# Shaping a minibinder for a halobacterial DUF5666 protein

The binder covers a patchwork of strands, loops and short helices on a DUF5666 domain-containing protein from Halobacteria. Hydrophobic side chains and exposed backbone lie among acidic residues and a few arginines.

Target sequence: MNRRAFLACVPTVALAGCFYRLGLAERVVVLEKTIEGVEVDLETGERRTVTLLTRRDGPEGPTYETVHDDLEGTVSDDEPLAFEGDLRQDLESTYPEIRLRARVCDSAPLEDPDAASGCRSVSIVSEDFDEVRVGDVIDVRESDDGIGLLEVHKRREDR

Starting binder, 94 residues: QKKLSVFNNPEIQELRIKLWVILKKLGKKYQHLTPYVSFSSQEPSEYLKNIKEGIKALEEELKKTEDEEDKKKLEEMIKILKEEEEIVKKKLNQ

Predicted structure:
């Protein structure tokens, strides 16, 4: 898809026409990013989901809201959350399943993230998880299976 | 969105749990195989590559294995990965 083709159309087409290709897309704000692990009791087969890391937007910027005890010291508040490198290797060695999730909202004001609206928790693949950051405005295709990233529209610092 | 449908598939999730349980029952002797049984959200083509590498690694381990009960477990793990391979291939062709 050639995004510069929009520039060739703008003098003759209303801005609604530029959004036509985005009519199958939603624009949302990333409020939270979460890594979950699934534990399995080998005796009973019982499964339990454990929150490992949650990074959430706040009025003074994103912070780690949840850090599992086993992961203390592996992240710092000034680092975006990504599922890569040693963290990925360690978690994939510990848990039979790792789930990557985002809480995305139709609106999430920078000065008051608790006033966010239209929020839902969605699944996201690792490549998209690592590309988006808490506080970003992103264009996604949403389905029952979760979200697919189309574009990071605006970084938090540019809002 | 083709990236998401593979990882939200309940069949794949169940097969990965089975792999994990089998590997843990095999014990510490086989713990080097752990990277091939954990499941995480990935690009489907990269996931398919990793499944194929896991099958190859398990087949090589099977050749070195003399214990008959361990052989049966390794063979079951290979069967499970081949089943996953077929599910992922179908999703990539949609």
């Amino acid at each position: 898809m050639n995004r510069r083709a929009f520039l060739a159309c703008v003098p003759t087409v209303a801005l609604a026409g530029c959004f036509y290709r985005l009519g199958l897309a939603e624009r949302v704000v990333v409020l939270e990013k979460t890594i979950e692990g699934v534990e399995v009791d080998l005796e009973t087969g019982e499964r339990r989901t454990v929150t490992l890391l949650t990074r959430r937007d706040g009025p003074e910027g994103p912070t780690y809201e949840t850090v599992h005890d086993d992961l203390e010291g592996t992240v710092s508040d000034d680092e975006p959350l990504a599922f890569e490198g040693d963290l990925r290797q360690d978690l994939e060695s510990t848990y039979p399943e790792i789930r990557l999730r985002a809480r995305v909202c139709d609106s999430a004001p920078l000065e008051d993230p608790d006033a966010a609206s239209g929020c839902r928790s969605v699944s996201i693949v690792s490549e998209d998880f690592d590309e988006v950051r808490v506080g970003d405005v992103i264009d996604v295709r949403e389905s029952d299976d979760g979200i697919g990233l189309l574009e990071v529209h605006k970084r938090r610092e540019d809002r | 969105q083709k990236k998401l449908s593979v990882f939200n598939n309940p069949e794949i999730q169940e097969l990965r749990i089975k792999l994990w349980v089998i590997l843990k029952k095999l014990g510490k002797k086989y713990q080097h195989l752990t990277p091939y049984v954990s499941f995480s959200s990935q690009e489907p083509s990269e996931y398919l590559k990793n499944i194929k590498e896991g099958i190859k690694a398990l087949e090589e381990e099977l050749k070195k294995t003399e214990d008959e009960e361990d052989k049966k477990k390794l063979e079951e793990m290979i069967k499970i990965l081949k089943e996953e391979e077929e599910i992922v291939k179908k999703k990539l062709n949609q």

The binder's first helix rests against target Val40, Leu42, Arg47 and Pro96. Its N-terminal loop reaches target Val125 and Ile147, while a central loop runs along target Tyr95 to Ile98 and on to Ser126.

Each candidate mutates the binder and is compared with the working design, the best so far. All structures and outcomes here are computed predictions, judged at the interface, rather than measurements.

## 1. What does K3E/F7I/F39N do?

Result: It underperforms in silico and is dropped. In the starting binder, Phe7 touches target Val125, and Phe39 lies against target Glu97 while pairing with the neighboring backbone. The candidate cannot be placed reliably. Losing the aromatic rings may matter, but no mutation is isolated.

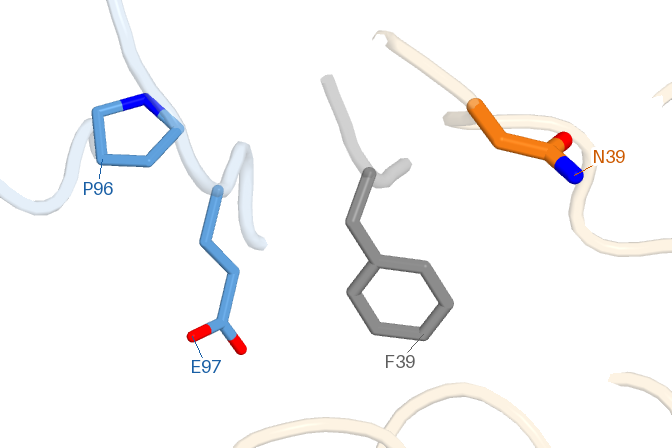
F39N overlaid on the earlier pose near target Pro96 and Glu97, with the old side chain gray, the new one orange and target residues blue. Only one of the repeated predictions is pictured each time, with dashes for its possible hydrogen bonds; the text counts only contacts that most of the models share.

## 2. How does S40E/S41W/E43Y fare?

Result: It ties with the working design, which stays. In the central loop, Glu40 gains a salt bridge to target Arg88 but sits near the like-charged Glu92. Binder Trp41 and Tyr43 both reach target Val125. The pose shifts and binder Ser38 loses its hydrogen bonds, so gains and losses may cancel.

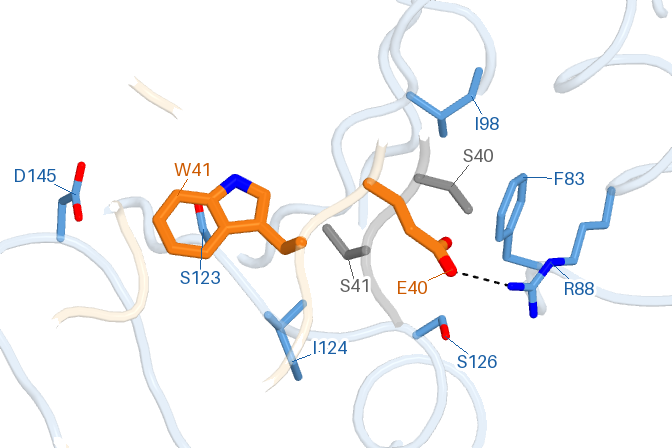
S41W and S40E amid target residues including Phe83, Arg88, Ser123 and Ser126.

## 3. What comes of L4I/Q13D/E43N?

Result: The candidate underperforms and is set aside. Binder Leu4 had nestled among target Ile124, Val125 and Ile147, and Gln13 had grazed target Glu97. Isoleucine's different branching or aspartate's charge could be unwelcome, but the new pose is too uncertain to tell.

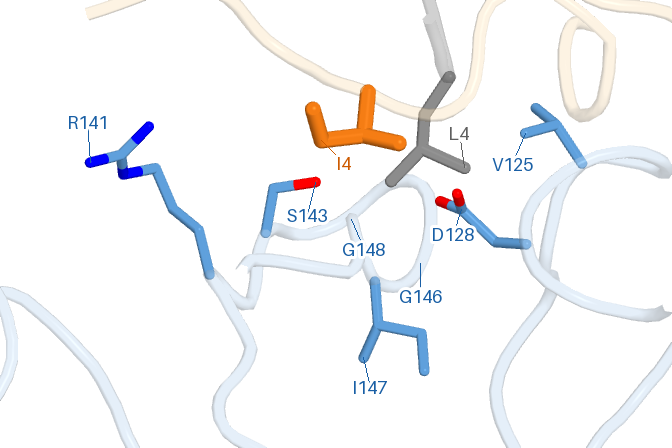
L4I near target residues including Val125, Gly146 and Ile147.

## 4. What about K3T/Q13N/E14Q?

Result: This combination underperforms in silico and is not kept. Binder Lys3 and Gln13 had only brushed the target, whereas Glu14 had formed a salt bridge with target Arg47. Neutralizing that acid is a plausible cost, though no dependable pose confirms it.

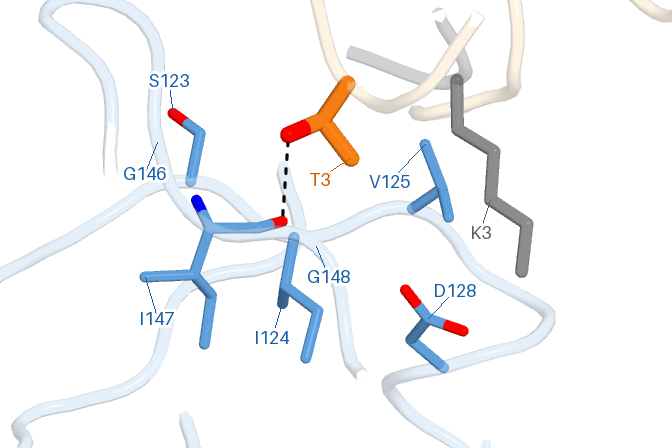
K3T near target residues including Val125, Asp128 and Ile147.

## 5. Where does E14K/S38K/S40Y lead?

Result: It underperforms by a wide margin, yields no reliable pose and is discarded. E14K puts a positive charge where the binder faced target Arg47. The other mutations replace small loop serines that hydrogen-bonded to target Glu92. Repulsion and crowding are both possible.

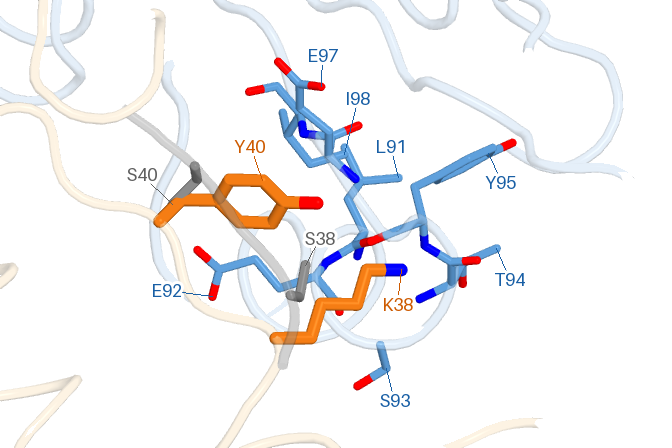
S38K and S40Y overlaid on the earlier pose, near target residues including Glu92 and Tyr95.

## 6. What does L15K/Q42L/K52E change?

Result: Performance is about the same, so the working design stands. Binder positions 15 and 52, in the first and third helices, make no lasting target contact before or after. Loop position 42 only skims target Arg88, Val125 and Ser126 with either side chain, consistent with the neutral outcome.

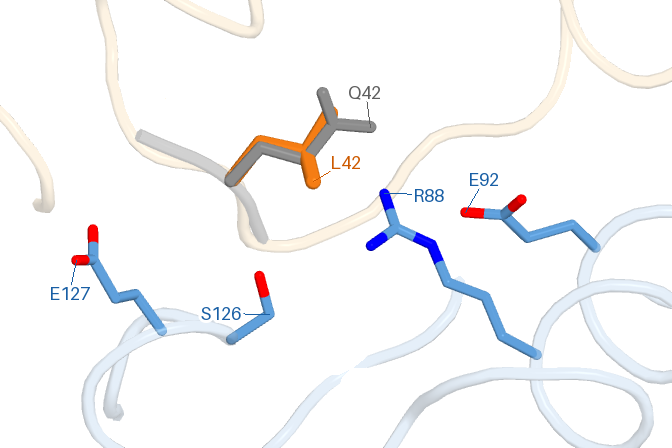
Q42L near target Arg88, Glu92, Ser126 and Glu127.

## 7. How does E14D fare?

Result: It outperforms the starting binder in silico and becomes the working design. Aspartate keeps the salt bridge to target Arg47 with a side chain one carbon shorter. Binder Gln13 gains a hydrogen bond to target Glu97, while binder Val21 loses touch with target Leu42. The shorter link may seat the first helix a little differently.

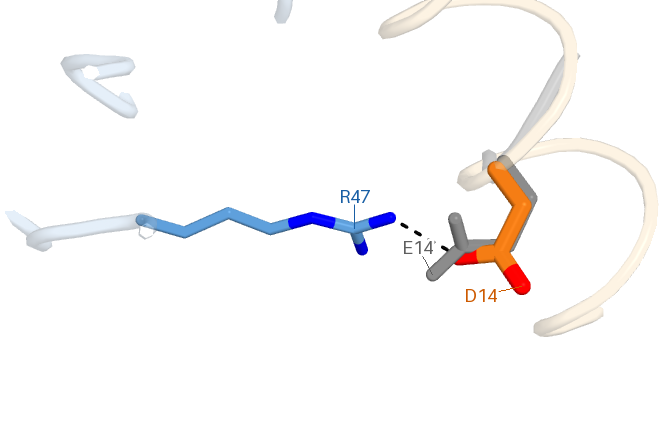
E14D beside target Arg47.

## 8. What comes of L4Y/E43L?

Result: The pair outperforms the working design and is carried forward. Binder position 4 trades contacts with target Asp145 and Ile147 for one with Gly148, whose lack of a side chain can accommodate a flat ring. Binder Leu43 meets target Val125, replacing an acid that sat near target Glu127.

Swapping repulsion for hydrophobic contact may outweigh binder Asn8's lost hydrogen bond to target Asp145, but neither mutation can claim the gain alone.

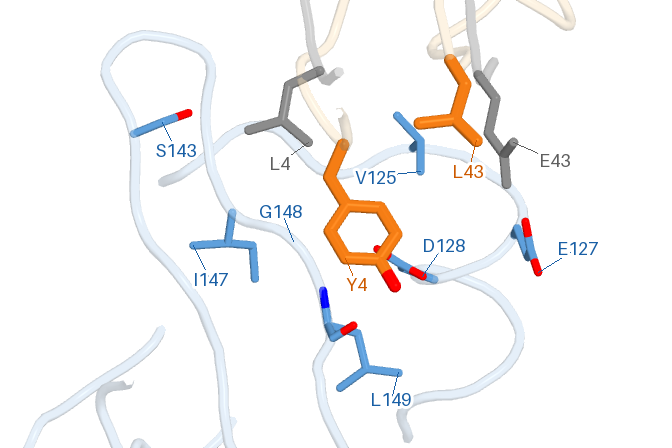
L4Y and E43L near target residues including Val125, Glu127 and Gly148.

## 9. What does W20V/L43F do?

Result: It underperforms heavily and is dropped. Trp20, in the binder's first helix, had spread across target Ser93 through Pro96, a span valine is probably too small to cover. Phenylalanine may also fit target Val125 less well than leucine. Neither idea can be checked, as the pose is uncertain.

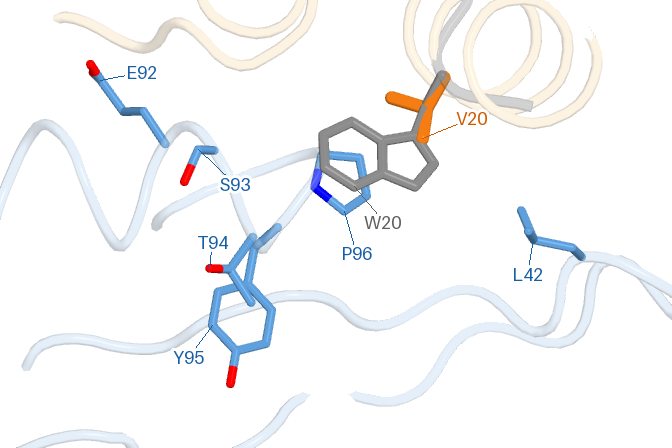
W20V overlaid on the earlier pose, beside target Leu42 and Glu92 through Pro96.

## 10. What about Q13V/W20F/S41E?

Result: The candidate falls far behind in silico and is rejected, with no trustworthy pose. It shrinks the binder's ring at 20 and removes the glutamine that hydrogen-bonded to target Glu97. It also puts an acid where binder Ser41 had tucked against target Leu100, a hydrophobic neighbor. Any of these could contribute.

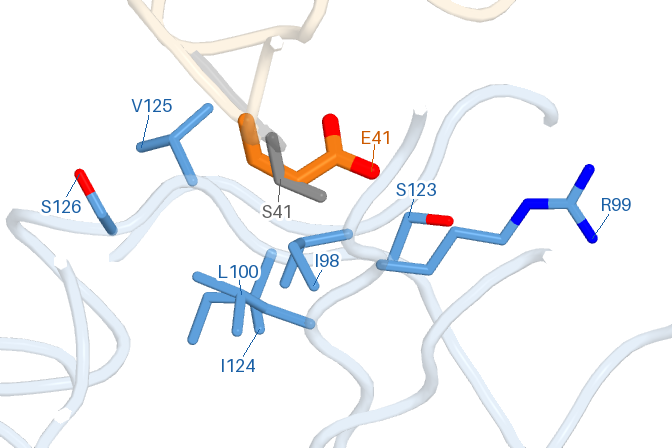
S41E near target residues including Leu100, Val125 and Ser126.

## 11. How does Y4K/T34K/Q42L compare?

Result: It greatly underperforms, leaving the working design unchanged. Long, charged lysines replace binder Tyr4, which lay against target Gly148, and Thr34, which touched target Ser93. Q42L appeared in an earlier tie, so suspicion leans toward the lysines, although the binder's placement is unresolved.

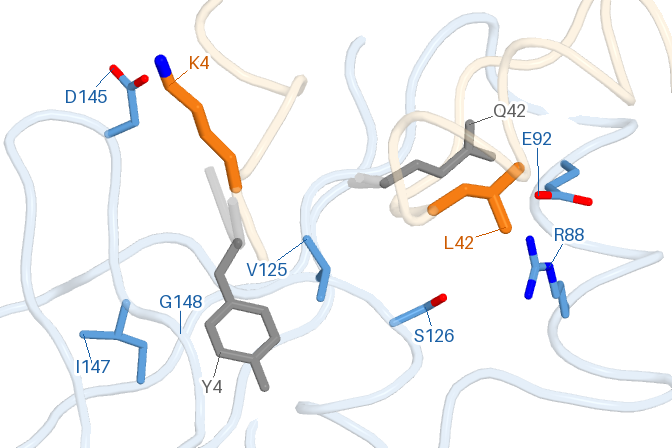
Y4K and Q42L near target residues including Arg88, Val125 and Gly148.

## 12. What does T34L change?

Result: The two designs come out level, and threonine stays. At this spot in the binder's second helix, either side chain rests against target Ser93, suggesting that the contact does not need threonine's hydroxyl.

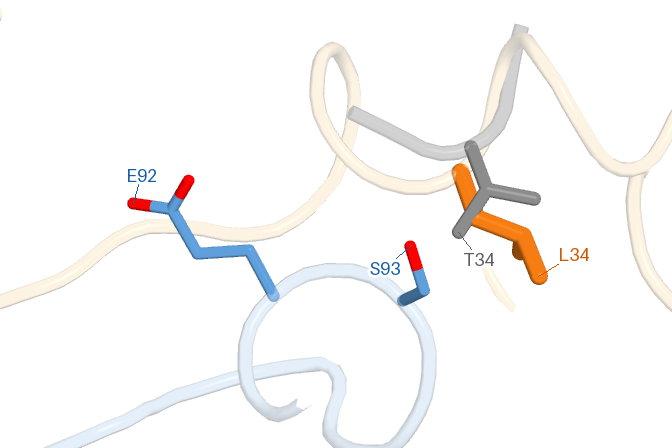
T34L beside target Glu92 and Ser93.

## 13. Where does Q13V/T34L/F39Y lead?

Result: It outperforms in silico, and all three mutations join the working design. Binder Val13 touches target Glu97 without glutamine's hydrogen bond. Binder Tyr39 keeps the backbone bonds to target Pro96 and Ile98 and adds contact with Glu97, while binder Leu34 still meets target Ser93.

Elsewhere, binder Val21 and Lys25 gain contact with target Val40 and Leu42 respectively, though hydrogen bonds to target Glu92 disappear. Closer packing may explain the gain. T34L was neutral alone, which points toward the other mutations or the combination.

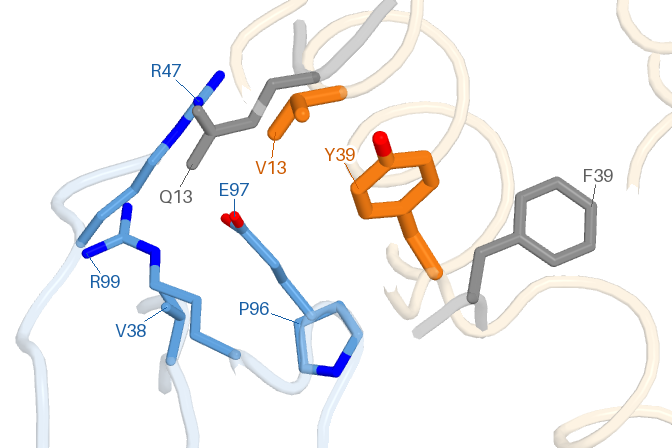
F39Y and Q13V near target residues including Arg47, Pro96 and Glu97.

## 14. How does K3N/K25M fare?

Result: The pair underperforms and is not adopted. Binder Lys3 had formed a salt bridge with target Asp128, and Lys25 had hydrogen-bonded to the backbone of target Leu42. Neither replacement holds a steady contact, plausibly because asparagine lacks the charge and methionine's side chain cannot donate that bond.

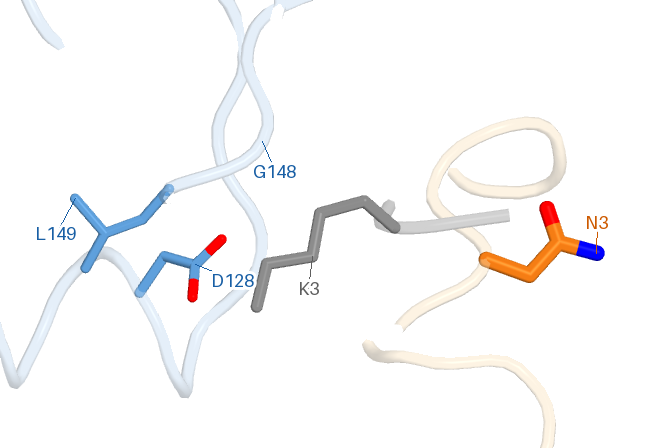
K3N near target Asp128, Gly148 and Leu149.

## 15. What comes of N8L/Q42P/S45E?

Result: It underperforms sharply and is discarded. Binder Leu8 gains contact with target Asp145, binder Pro42 stays peripheral, and position 45 remains off the interface. Binder Val21 and Tyr39 lose contact with target Val40 and Glu97, although binder Ser40 regains its bond to target Glu92. These changes hardly explain so large a drop; proline may strain the loop.

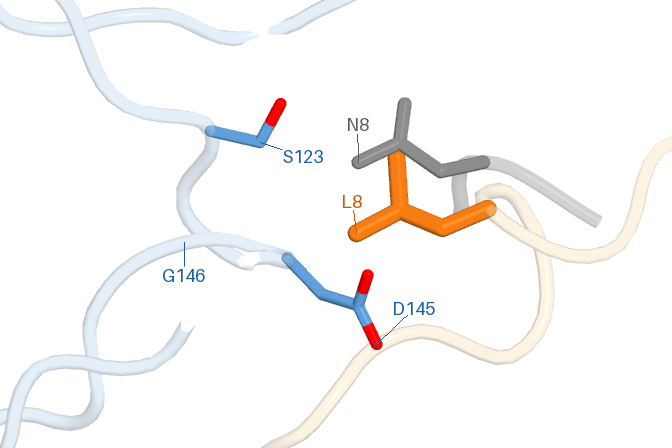
N8L near target Ser123, Asp145 and Gly146.

## 16. What does K52E/E66K/K91F do?

Result: The working design outperforms this candidate and stays. None of these binder positions steadily touches the target, before or after. Yet the first helix loses contacts with target Val40 and Leu42, while binder Pro35 gains one with target Glu92. The effect appears indirect, and its cause is unclear.

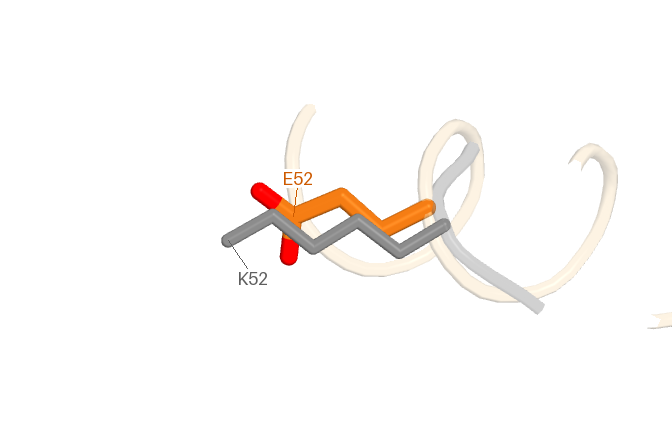
K52E, with no target residue close enough to draw.

## 17. How does K3V/F7E/S38A compare?

Result: It underperforms severely in silico and is dropped. Binder Val3 gives up the salt bridge to target Asp128, and Ala38 lacks the hydroxyl that bonded to target Tyr95's backbone. Binder Glu7 hydrogen-bonds to target Ser123 but approaches the like-charged Glu97, and binder Trp20 slips off target Ser93 and Thr94. Several costs probably add up.

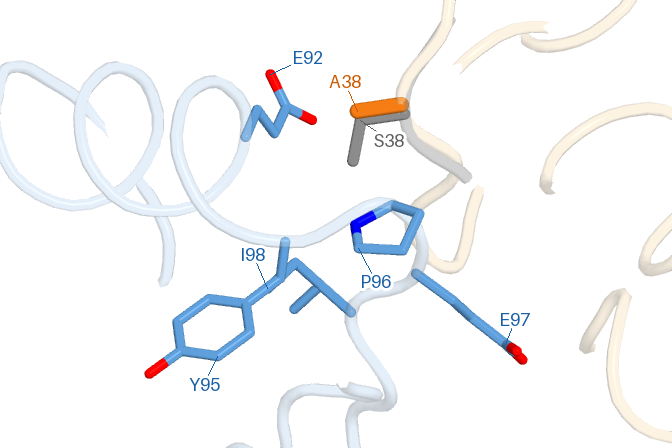
S38A near target Glu92 and Tyr95 through Ile98.

## The final design

The best design is candidate 13, carrying L4Y/Q13V/E14D/T34L/F39Y/E43L. It far outperforms the starting binder in silico, and its interface is predicted with confidence.

Final sequence: QKKYSVFNNPEIVDLRIKLWVILKKLGKKYQHLLPYVSYSSQLPSEYLKNIKEGIKALEEELKKTEDEEDKKKLEEMIKILKEEEEIVKKKLNQ

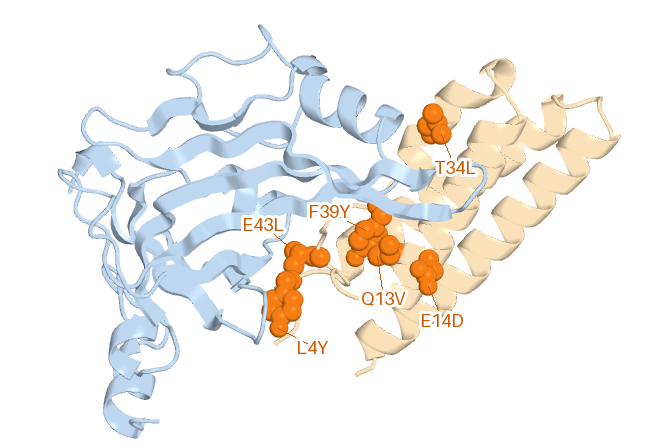
The final complex, with the target pale blue, the binder pale orange and side chains that differ from the start as orange spheres.

## What this target wants from a binder

Along the binder's first helix, the predictions favor a hydrophobic face flanked by charges. Ile17, Trp20 and Val21 cover target Val40, Leu42 and Ser93 through Pro96. Binder Asp14 pairs with target Arg47, outperforming glutamate in the only gain traced to a single mutation, and binder Lys25 reaches the backbone of target Leu42.

In the central loop, they favor small serines at 38, 40 and 41, an aromatic residue at 39, and leucine at 43 against target Val125. The backbone at binder positions 39 and 41 bonds to target Pro96, Ile98 and Ser126. Near the binder's N-terminus, a positive charge at 3 suits target Asp128, and tyrosine at 4 fits against target Ser143 and Gly148. Binder position 34 accepts threonine or leucine.

The predictions disfavor candidates that shrink binder Trp20, remove the charge at 3 or 14, replace Ser38, or add acids near target Glu97. These warnings come from combined mutations, so each remains an inference about the individual position.